Replacing residues in a nanobody against a phage tail protein

The surface this binder covers is mostly helical, with adjoining loops, and it mixes hydrophobic side chains with polar and charged ones. It belongs to a phage tail protein from Lactobacillaceae, and the sequence shown may be a single domain. The binder is a nanobody of 118 residues. Every structure and binding outcome here is computed, not measured.

Target sequence: MSVKISAKQELGVTKLFEVKESNKNIRATWELQKMMTKLSIVQETVGDSPADFEKVIDTMLDVQTKTINYIVNTLGLDDKQAAKVDEMEFNDTMTFAVRISSELLHIEAQPADEKETGLED

Starting binder: QVQLVQSGGGLVQAGGSLRLSCAASVRLSSLLSMGWYRQAPGKQRELVADITWAGLTIYADSGKGRFTISRDNAKNTVYLQMNRLKPEDTAVYYCHAFSLRGGFENAWGQGTQVTVSS

Backbone model:
Amino acid sequence: MSVKISAKQELGVTKLFEVKESNKNIRATWELQKMMTKLSIVQETVGDSPADFEKVIDTMLDVQTKTINYIVNTLGLDDKQAAKVDEMEFNDTMTFAVRISSELLHIEAQPADEKETGLED
Amino acid sequence: QVQLVQSGGGLVQAGGSLRLSCAASVRLSSLLSMGWYRQAPGKQRELVADITWAGLTIYADSGKGRFTISRDNAKNTVYLQMNRLKPEDTAVYYCHAFSLRGGFENAWGQGTQVTVSS
Repeated sequence: MSVKISAKQELGVTKLFEVKESNKNIRATWELQKMMTKLSIVQETVGDSPADFEKVIDTMLDVQTKTINYIVNTLGLDDKQAAKVDEMEFNDTMTFAVRISSELLHIEAQPADEKETGLED
Repeated sequence: QVQLVQSGGGLVQAGGSLRLSCAASVRLSSLLSMGWYRQAPGKQRELVADITWAGLTIYADSGKGRFTISRDNAKNTVYLQMNRLKPEDTAVYYCHAFSLRGGFENAWGQGTQVTVSS
């Protein structure tokens, strides 16, 4: 099985990326979720020392690198497309990865689904 | 800004059970994760349990096998079922949500006291 994922908003390409629902891709998706949760856990459980600040920064850098790698590897991006991901604002990169993972897992990731809430329009 | 409202908690004898609830002001699917932390007097805050937007659950060793995190997306609510409680579980329990809003925003509930008597 596979899913077709758009990156028109993020990469400006009209083609859909075909992503296999393989054990490899599913495992990478779960690892991404663990990693993003780790950032929050580190931020909220360390103290105020300089070493604690360095730990938070190191975790943020690791999350950034691994999130970019997840997008590139899961979509099979070429070097030019990968460079575009690297130039995105980090928050946009994270949002992109969350959407990819949600589509791969067949999960709704839309916080403001107009049909479901109706009142938030 | 995500608002979290907790309910549950209280006093229970060792071996007893409690269920904590936390309702979010936004859909759970809009959050990267929700979960619980706890803090006993004089100790650092520690993770208890977490659940991601895709349903991956993460447990700290201290409650593993006794605590279960779950969610009800229709009610925008996450639950922590705590079984076989020990005096060492006595702490203030805080609901927590993590989102990308504003560059990794962390939201906290008001806290609820859990006291386990021996």

Numbering runs sequentially along each chain, without an antibody scheme. The starting binder engages the target through its CDR2 and CDR3 loops and several framework residues. Each candidate makes replacements in the incumbent, the best binder so far, and is judged against it.

1. Problem: Binder Leu56 in CDR2 rests against target Trp30 and Lys34, while Gly103 in CDR3 grazes target Asn91. State how L56F with G103E alters the interaction. Solution: The predicted interaction is diminished, and the starting binder remains the incumbent. The candidate has no reliable placement on the target, so contacts cannot show which replacement is responsible.

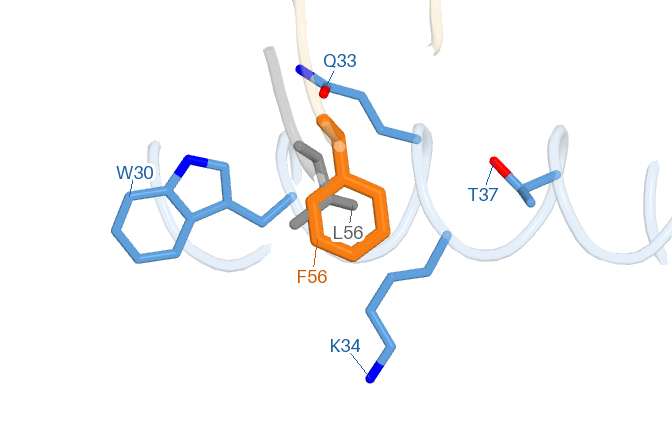
L56F is shown near target Trp30, Gln33 and Lys34, with the old side chain gray, the new one orange and target residues blue. Here and below, any dashes link polar atoms that lie close in one sampled model; only those that persist from model to model count as bonds in the text.

2. Problem: Binder Ser29 in CDR1 brushes target Glu108 and Gln110, and Thr52 in CDR2 hydrogen-bonds to target Gln33. Does S29G with T52Y improve or worsen binding? Solution: It worsens predicted binding, and neither replacement is kept. The modelled complex is uncertain. Tyrosine may be too large to preserve threonine's hydrogen bond, but its effect is not isolated.

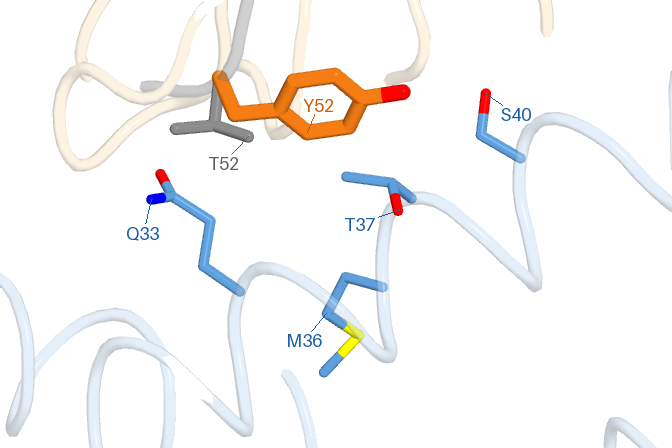
T52Y is shown with target Gln33, Met36 and Thr37.

3. Problem: Binder Arg27 in CDR1 lightly contacts target Gln110, Glu116 and Thr117, and binder Thr52 bonds to target Gln33. Determine whether binding rises after R27S with T52Q. Solution: No, predicted binding falls, and the incumbent stays. No dependable arrangement emerges. Two setbacks involving Thr52 suggest that its short polar side chain matters, although each includes another replacement.

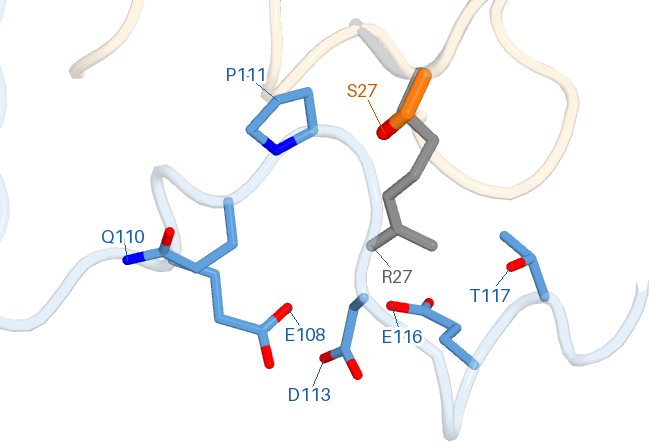
R27S is overlaid on the incumbent's pose near target Gln110, Glu116 and Thr117.

4. Problem: Binder Ala54 in CDR2 sits against target Trp30, and Phe98 in CDR3 against target Ser40. Should we expect A54R with F98L to boost binding? Solution: No, expect a steep decline, so both are discarded. The candidate cannot be positioned with confidence. A long, charged arginine might crowd the space alanine occupies, while leucine offers less surface than phenylalanine.

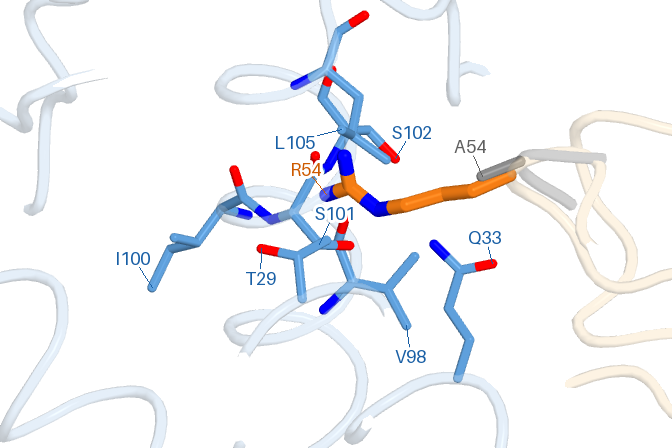
A54R is overlaid on the incumbent's pose near target Gln33, Ser102 and Leu105.

5. Problem: In the binder's CDR3, Ser99 has no consistent contact, while Asn106 hydrogen-bonds to target Ser40, Gln43 and Glu44. Does S99L with N106R impair binding? Solution: No, predicted binding improves, and this candidate becomes the incumbent. Arg106 trades those hydrogen bonds for a salt bridge with target Glu44, and Leu99 just reaches target Ala112. Binder Ser30, Leu32 and Trp53 gain packing against target Ala112, Val98 and Ile107, respectively. Charge pairing is a plausible reason, though neither replacement is tested alone.

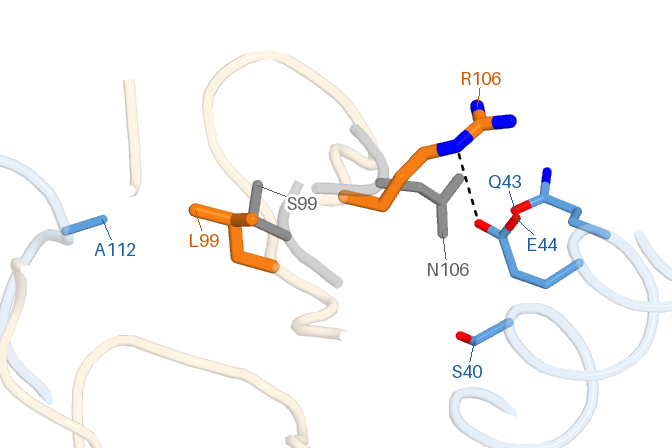
N106R and S99L are shown with target Ser40, Gln43, Glu44 and Ala112.

6. Problem: Binder Trp53 in CDR2 lies against target Gln33 and Ile107 and hydrogen-bonds to target Ser102. State how W53N alters the interaction. Solution: The modelled interaction is enhanced, and W53N is carried forward. Asn53 hydrogen-bonds to target Gln33, while binder Ser30 and Arg106 lose some packing. A compact amide, able to donate and accept hydrogen bonds, may suit the glutamine better than a bulky ring does.

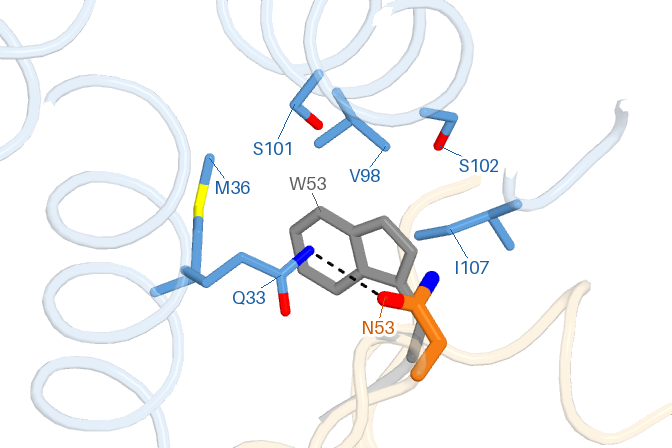
W53N is shown with target Gln33, Ser102 and Ile107.

7. Problem: Binder Asn53 bonds to target Gln33, and binder Leu56 leans on target Trp30. Does N53K with L56D improve or worsen binding? Solution: It greatly worsens predicted binding, so the incumbent holds. Lys53 contacts target Gln33 and Ile107 and hydrogen-bonds to target Ser102 and the Glu108 backbone. Asp56 meets target Lys34 instead of Trp30. The new contacts may fail to repay the loss of the asparagine's bond and the leucine's hydrophobic cover.

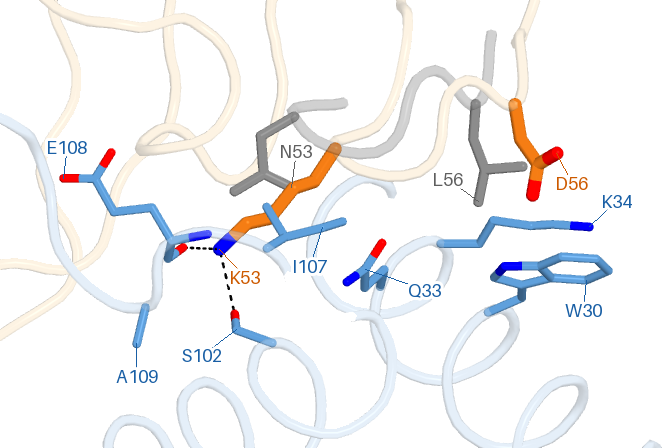
N53K and L56D are shown with target Trp30, Gln33, Lys34 and Glu108.

8. Problem: The ring of binder Phe98 covers target Ser40. Determine whether binding rises after F98L alone. Solution: No, computed binding falls, and Phe98 stays. Leu98 still contacts Ser40, but nearby interactions rearrange, and binder His96 loses its hydrogen bond and packing with target Glu44. The broad, flat ring probably fills this space better than a branched side chain.

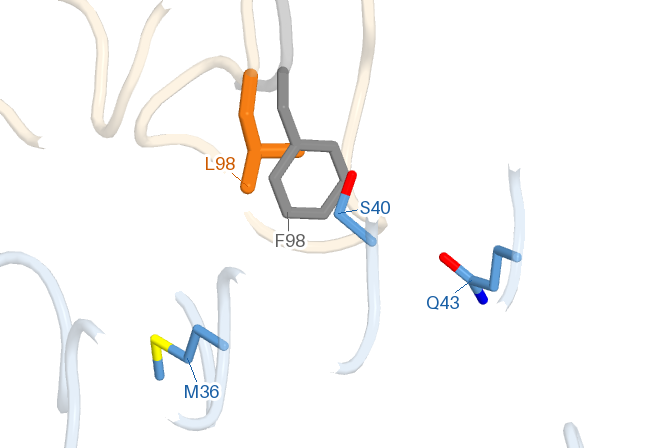
F98L is shown with target Met36, Ser40 and Gln43.

9. Problem: Binder Arg27 skims target Glu116, and binder Phe98 presses on target Ser40. Should we expect R27H with F98V to boost binding? Solution: No, expect a decline, leaving the incumbent unchanged. His27 finds no stable partner, and Val98 hardly reaches Ser40. The binder shifts, and its Leu100 loses packing against target Met94 and Thr95. Shrinking residue 98 is a likely cause, though R27H may contribute.

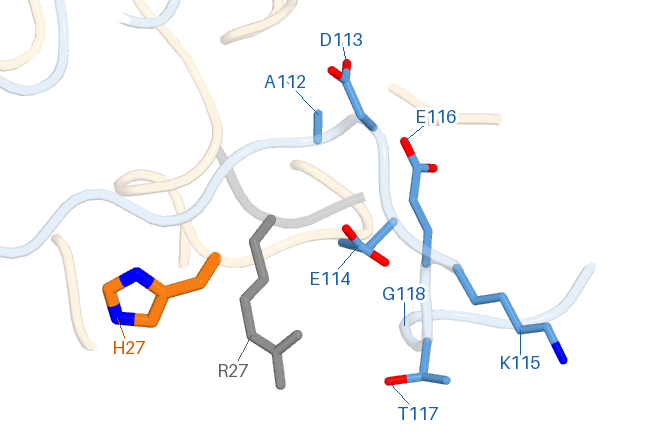
R27H is shown with target Glu114, Lys115 and Glu116.

10. Problem: Binder Leu32 in CDR1 contacts target Val98, and binder Ala54 contacts target Trp30. Does L32I with A54T impair binding? Solution: Yes, predicted binding is impaired, and both are dropped. Ile32 meets target Met36, while Thr54 hydrogen-bonds to target Gln33 and touches target Leu105. Binder His96 loses its bond to target Glu44. Both new side chains branch close to the backbone, which may disturb the fit.

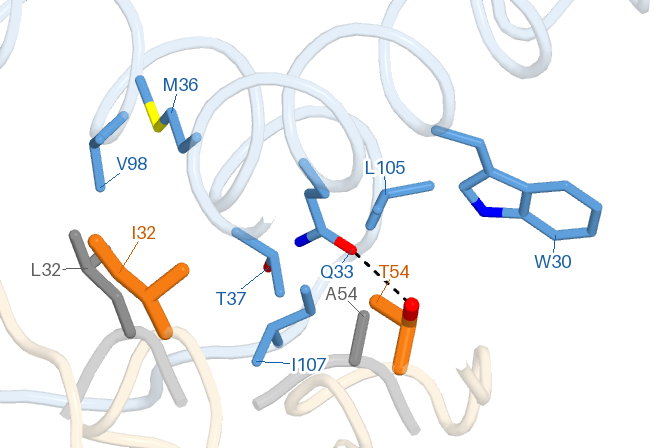
A54T and L32I are shown with target Trp30, Gln33, Met36 and Val98.

11. Problem: Binder Asp50 in CDR2 rests on target Thr37, and binder Gly103 grazes target Asn91. State how D50Y with G103L alters the interaction. Solution: The predicted interaction is sharply diminished, and the incumbent remains. Tyr50 spans target Thr37 and Ile41, Leu103 still only grazes Asn91, and binder Leu100 loses packing against target Thr95. These contacts do little to explain so large a drop. CDR3 may need glycine's backbone freedom.

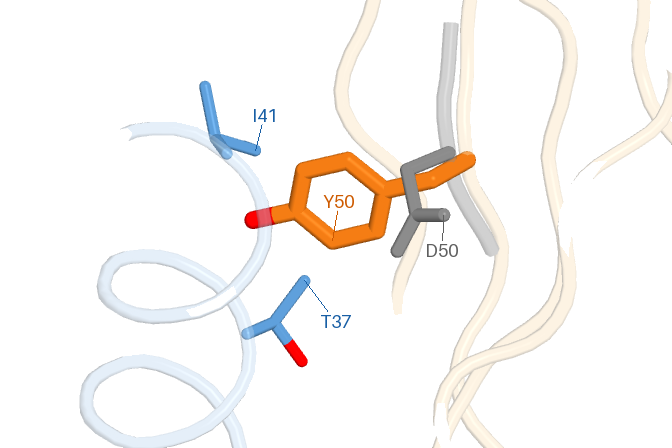
D50Y is shown with target Thr37 and Ile41.

12. Problem: Binder Leu32 and Ala54 sit against target Val98 and Trp30, respectively. Does L32N with A54G improve or worsen binding? Solution: It markedly worsens computed binding, and neither is retained. Both new residues make only glancing contacts, and hydrogen bonds to target Glu44 and Asn91 disappear elsewhere. Removing nonpolar surface at two sites probably loosens the interface, in unknown proportions.

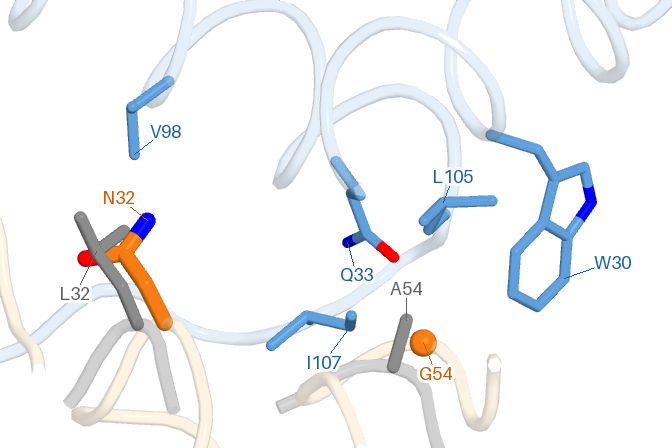
A54G and L32N are shown with target Trp30, Gln33 and Val98.

13. Problem: Binder Arg27 brushes target Glu116, and binder Arg106 forms a salt bridge with target Glu44. Determine whether binding rises after R27G with R106K. Solution: No, predicted binding stays about flat, and the incumbent is kept. Gly27 has no lasting contact, while Lys106 preserves the salt bridge and packs against Glu44, although binder His96 loses its bond there. Either positive side chain appears serviceable at 106.

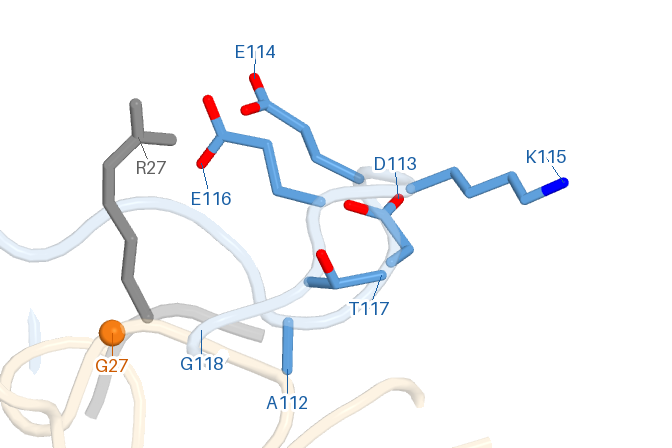
R27G is shown with target Glu114, Glu116 and Thr117.

14. Problem: Binder Ser29 lightly touches target Ile107, and binder Leu56 lies on target Trp30. Should we expect S29A with L56G to boost binding? Solution: No, expect a large decline, so the pair is set aside. Ala29 only skims the target loop from Ile107 to Ala109, and Gly56 makes no consistent contact. Losing leucine's hydrophobic packing seems the likelier cause, consistent with the candidate carrying L56D.

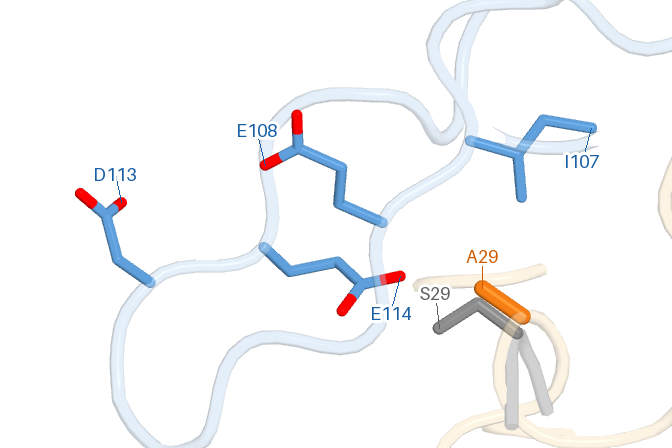
S29A is shown with target Ile107 and Glu108.

15. Problem: Binder Leu56 offers target Trp30 a medium-sized aliphatic partner. Does L56W impair binding? Solution: Yes, predicted binding is severely impaired, and Leu56 stays. There is no trustworthy complex to inspect. Because this replacement comes alone, it suggests that hydrophobicity is insufficient here and that a large ring fits poorly, as may also be true of L56F.

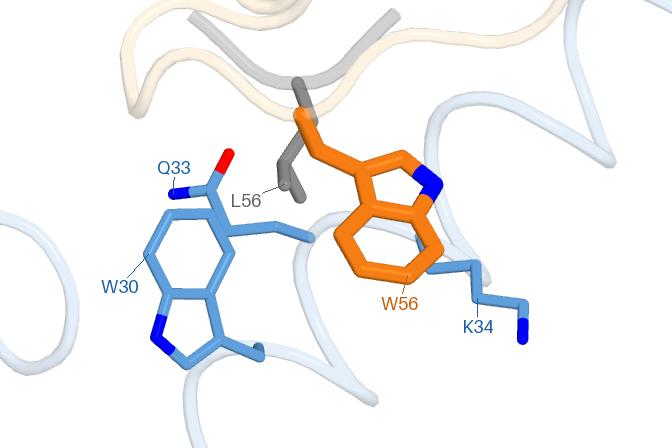
L56W is shown with target Trp30, Gln33 and Lys34.

16. Problem: Binder Phe98 lies over target Ser40. State how F98V alone alters the interaction. Solution: The computed interaction is diminished, and the incumbent stands. Val98 scarcely meets Ser40, binder Leu100 loses packing against target Met94 and Thr95, and binder Gly102 loses its backbone bond to target Asn91. Together with F98L, this suggests that the ring supports neighboring CDR3 contacts as well as its own.

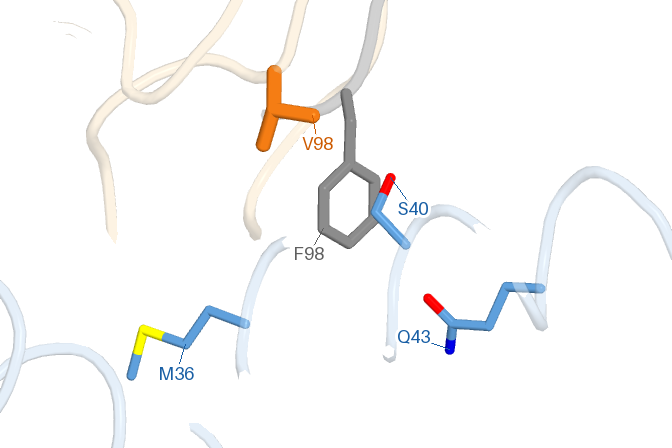
F98V is shown with target Met36, Ser40 and Gln43.

17. Problem: Binder Leu32 touches target Val98, and Phe104 in CDR3 nestles among target Met36, Leu39, Phe90 and Met94. Does L32F with F104Y impair binding? Solution: No, predicted binding is left essentially intact, though the incumbent is retained. Phe32 contacts target Gln33, Met36 and Val98. Tyr104 exchanges target Met36 for Gln43 and Met60, keeping the other partners. Both sites seem to tolerate these rings, unless opposing effects cancel.

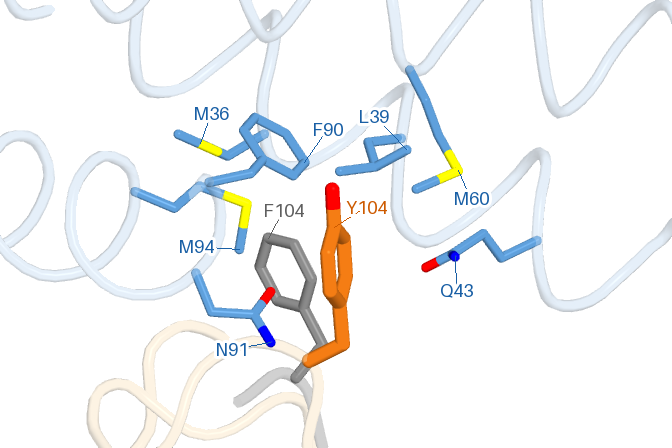
F104Y is shown with target Leu39, Gln43, Met60, Phe90 and Met94.

18. Problem: Binder Ser29 grazes target Ile107, and Leu100 in CDR3 rests on target Met94, Thr95 and Val98. Does S29N with L100F improve or worsen binding? Solution: It improves predicted binding, and both enter the incumbent. Asn29 packs against target Ile107 and Glu108 and hydrogen-bonds to the latter's backbone. Phe100 covers target Asn91, Met94 and Thr95. The amide's longer reach, the ring's broader face, or both could explain the gain.

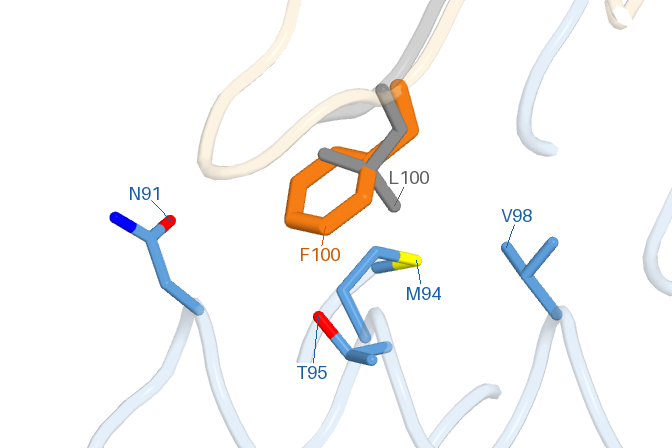
L100F is shown with target Asn91, Met94, Thr95 and Val98.

19. Problem: Binder Asp50 contacts target Thr37, and binder Leu56 now lies against target Lys34. Determine whether binding rises after D50Y with L56I. Solution: No, modelled binding stays roughly level, and the incumbent remains. Tyr50 contacts target Thr37 and Ile41 and hydrogen-bonds to target Ser40, while Ile56 touches target Trp30 and Lys34. Isoleucine apparently preserves leucine's role. Tolerance of D50Y here points toward G103L in candidate 11, although the backgrounds differ.

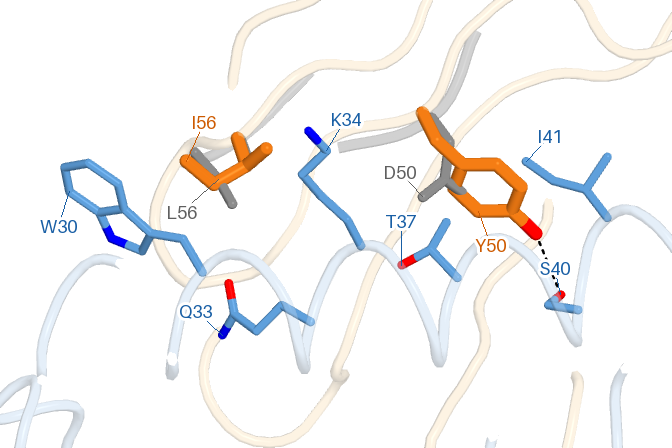
L56I and D50Y are shown with target Trp30, Lys34, Thr37, Ser40 and Ile41.

The best design is candidate 18, which carries S29N, W53N, S99L, L100F and N106R. It is predicted to bind far better than the starting binder, and its interface is modelled with confidence.

Final binder: QVQLVQSGGGLVQAGGSLRLSCAASVRLNSLLSMGWYRQAPGKQRELVADITNAGLTIYADSGKGRFTISRDNAKNTVYLQMNRLKPEDTAVYYCHAFLFRGGFERAWGQGTQVTVSS

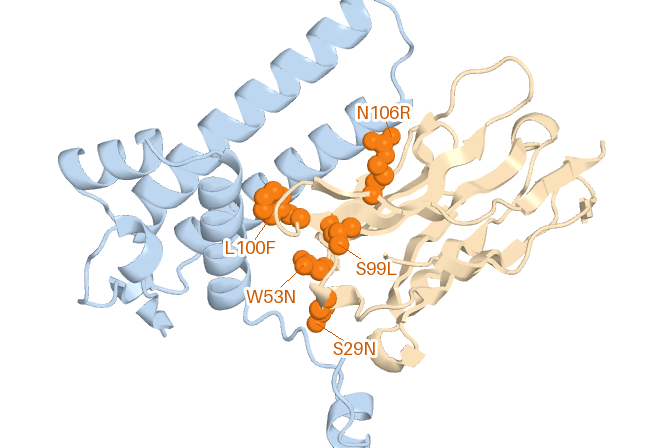
The whole final complex shows the target in pale blue and the binder in pale orange, with side chains that differ from the start as orange spheres.

What does this target want from a binder? Around target Glu44, the predictions favor a positive side chain at binder position 106, either arginine or lysine. Binder His96 and framework residues Tyr37, Arg45 and Trp108 surround the same glutamate, though their contributions are untested. Across the helical patch containing target Met36, Leu39, Ser40, Phe90 and Met94, the favored design places aromatic rings at binder positions 98, 100 and 104. The evidence is firmest for Phe98, since Phe100 arrives with a partner and position 104 is only ever aromatic.

Beside target Gln33, the predictions favor short polar side chains, binder Asn53 and probably Thr52. Binder Asn29 offers a similar group to the backbone of target Glu108. Near target Trp30 and Lys34, binder position 56 appears to need leucine or isoleucine, while position 32 accepts leucine or phenylalanine against target Val98.

The predictions argue most directly against tryptophan at binder position 56 and against leucine or valine at 98. With less certainty, because the replacements come in pairs, they discourage glycine, aspartate or phenylalanine at 56, and they favor leaving the binder's small Ala54 and Gly103 in place.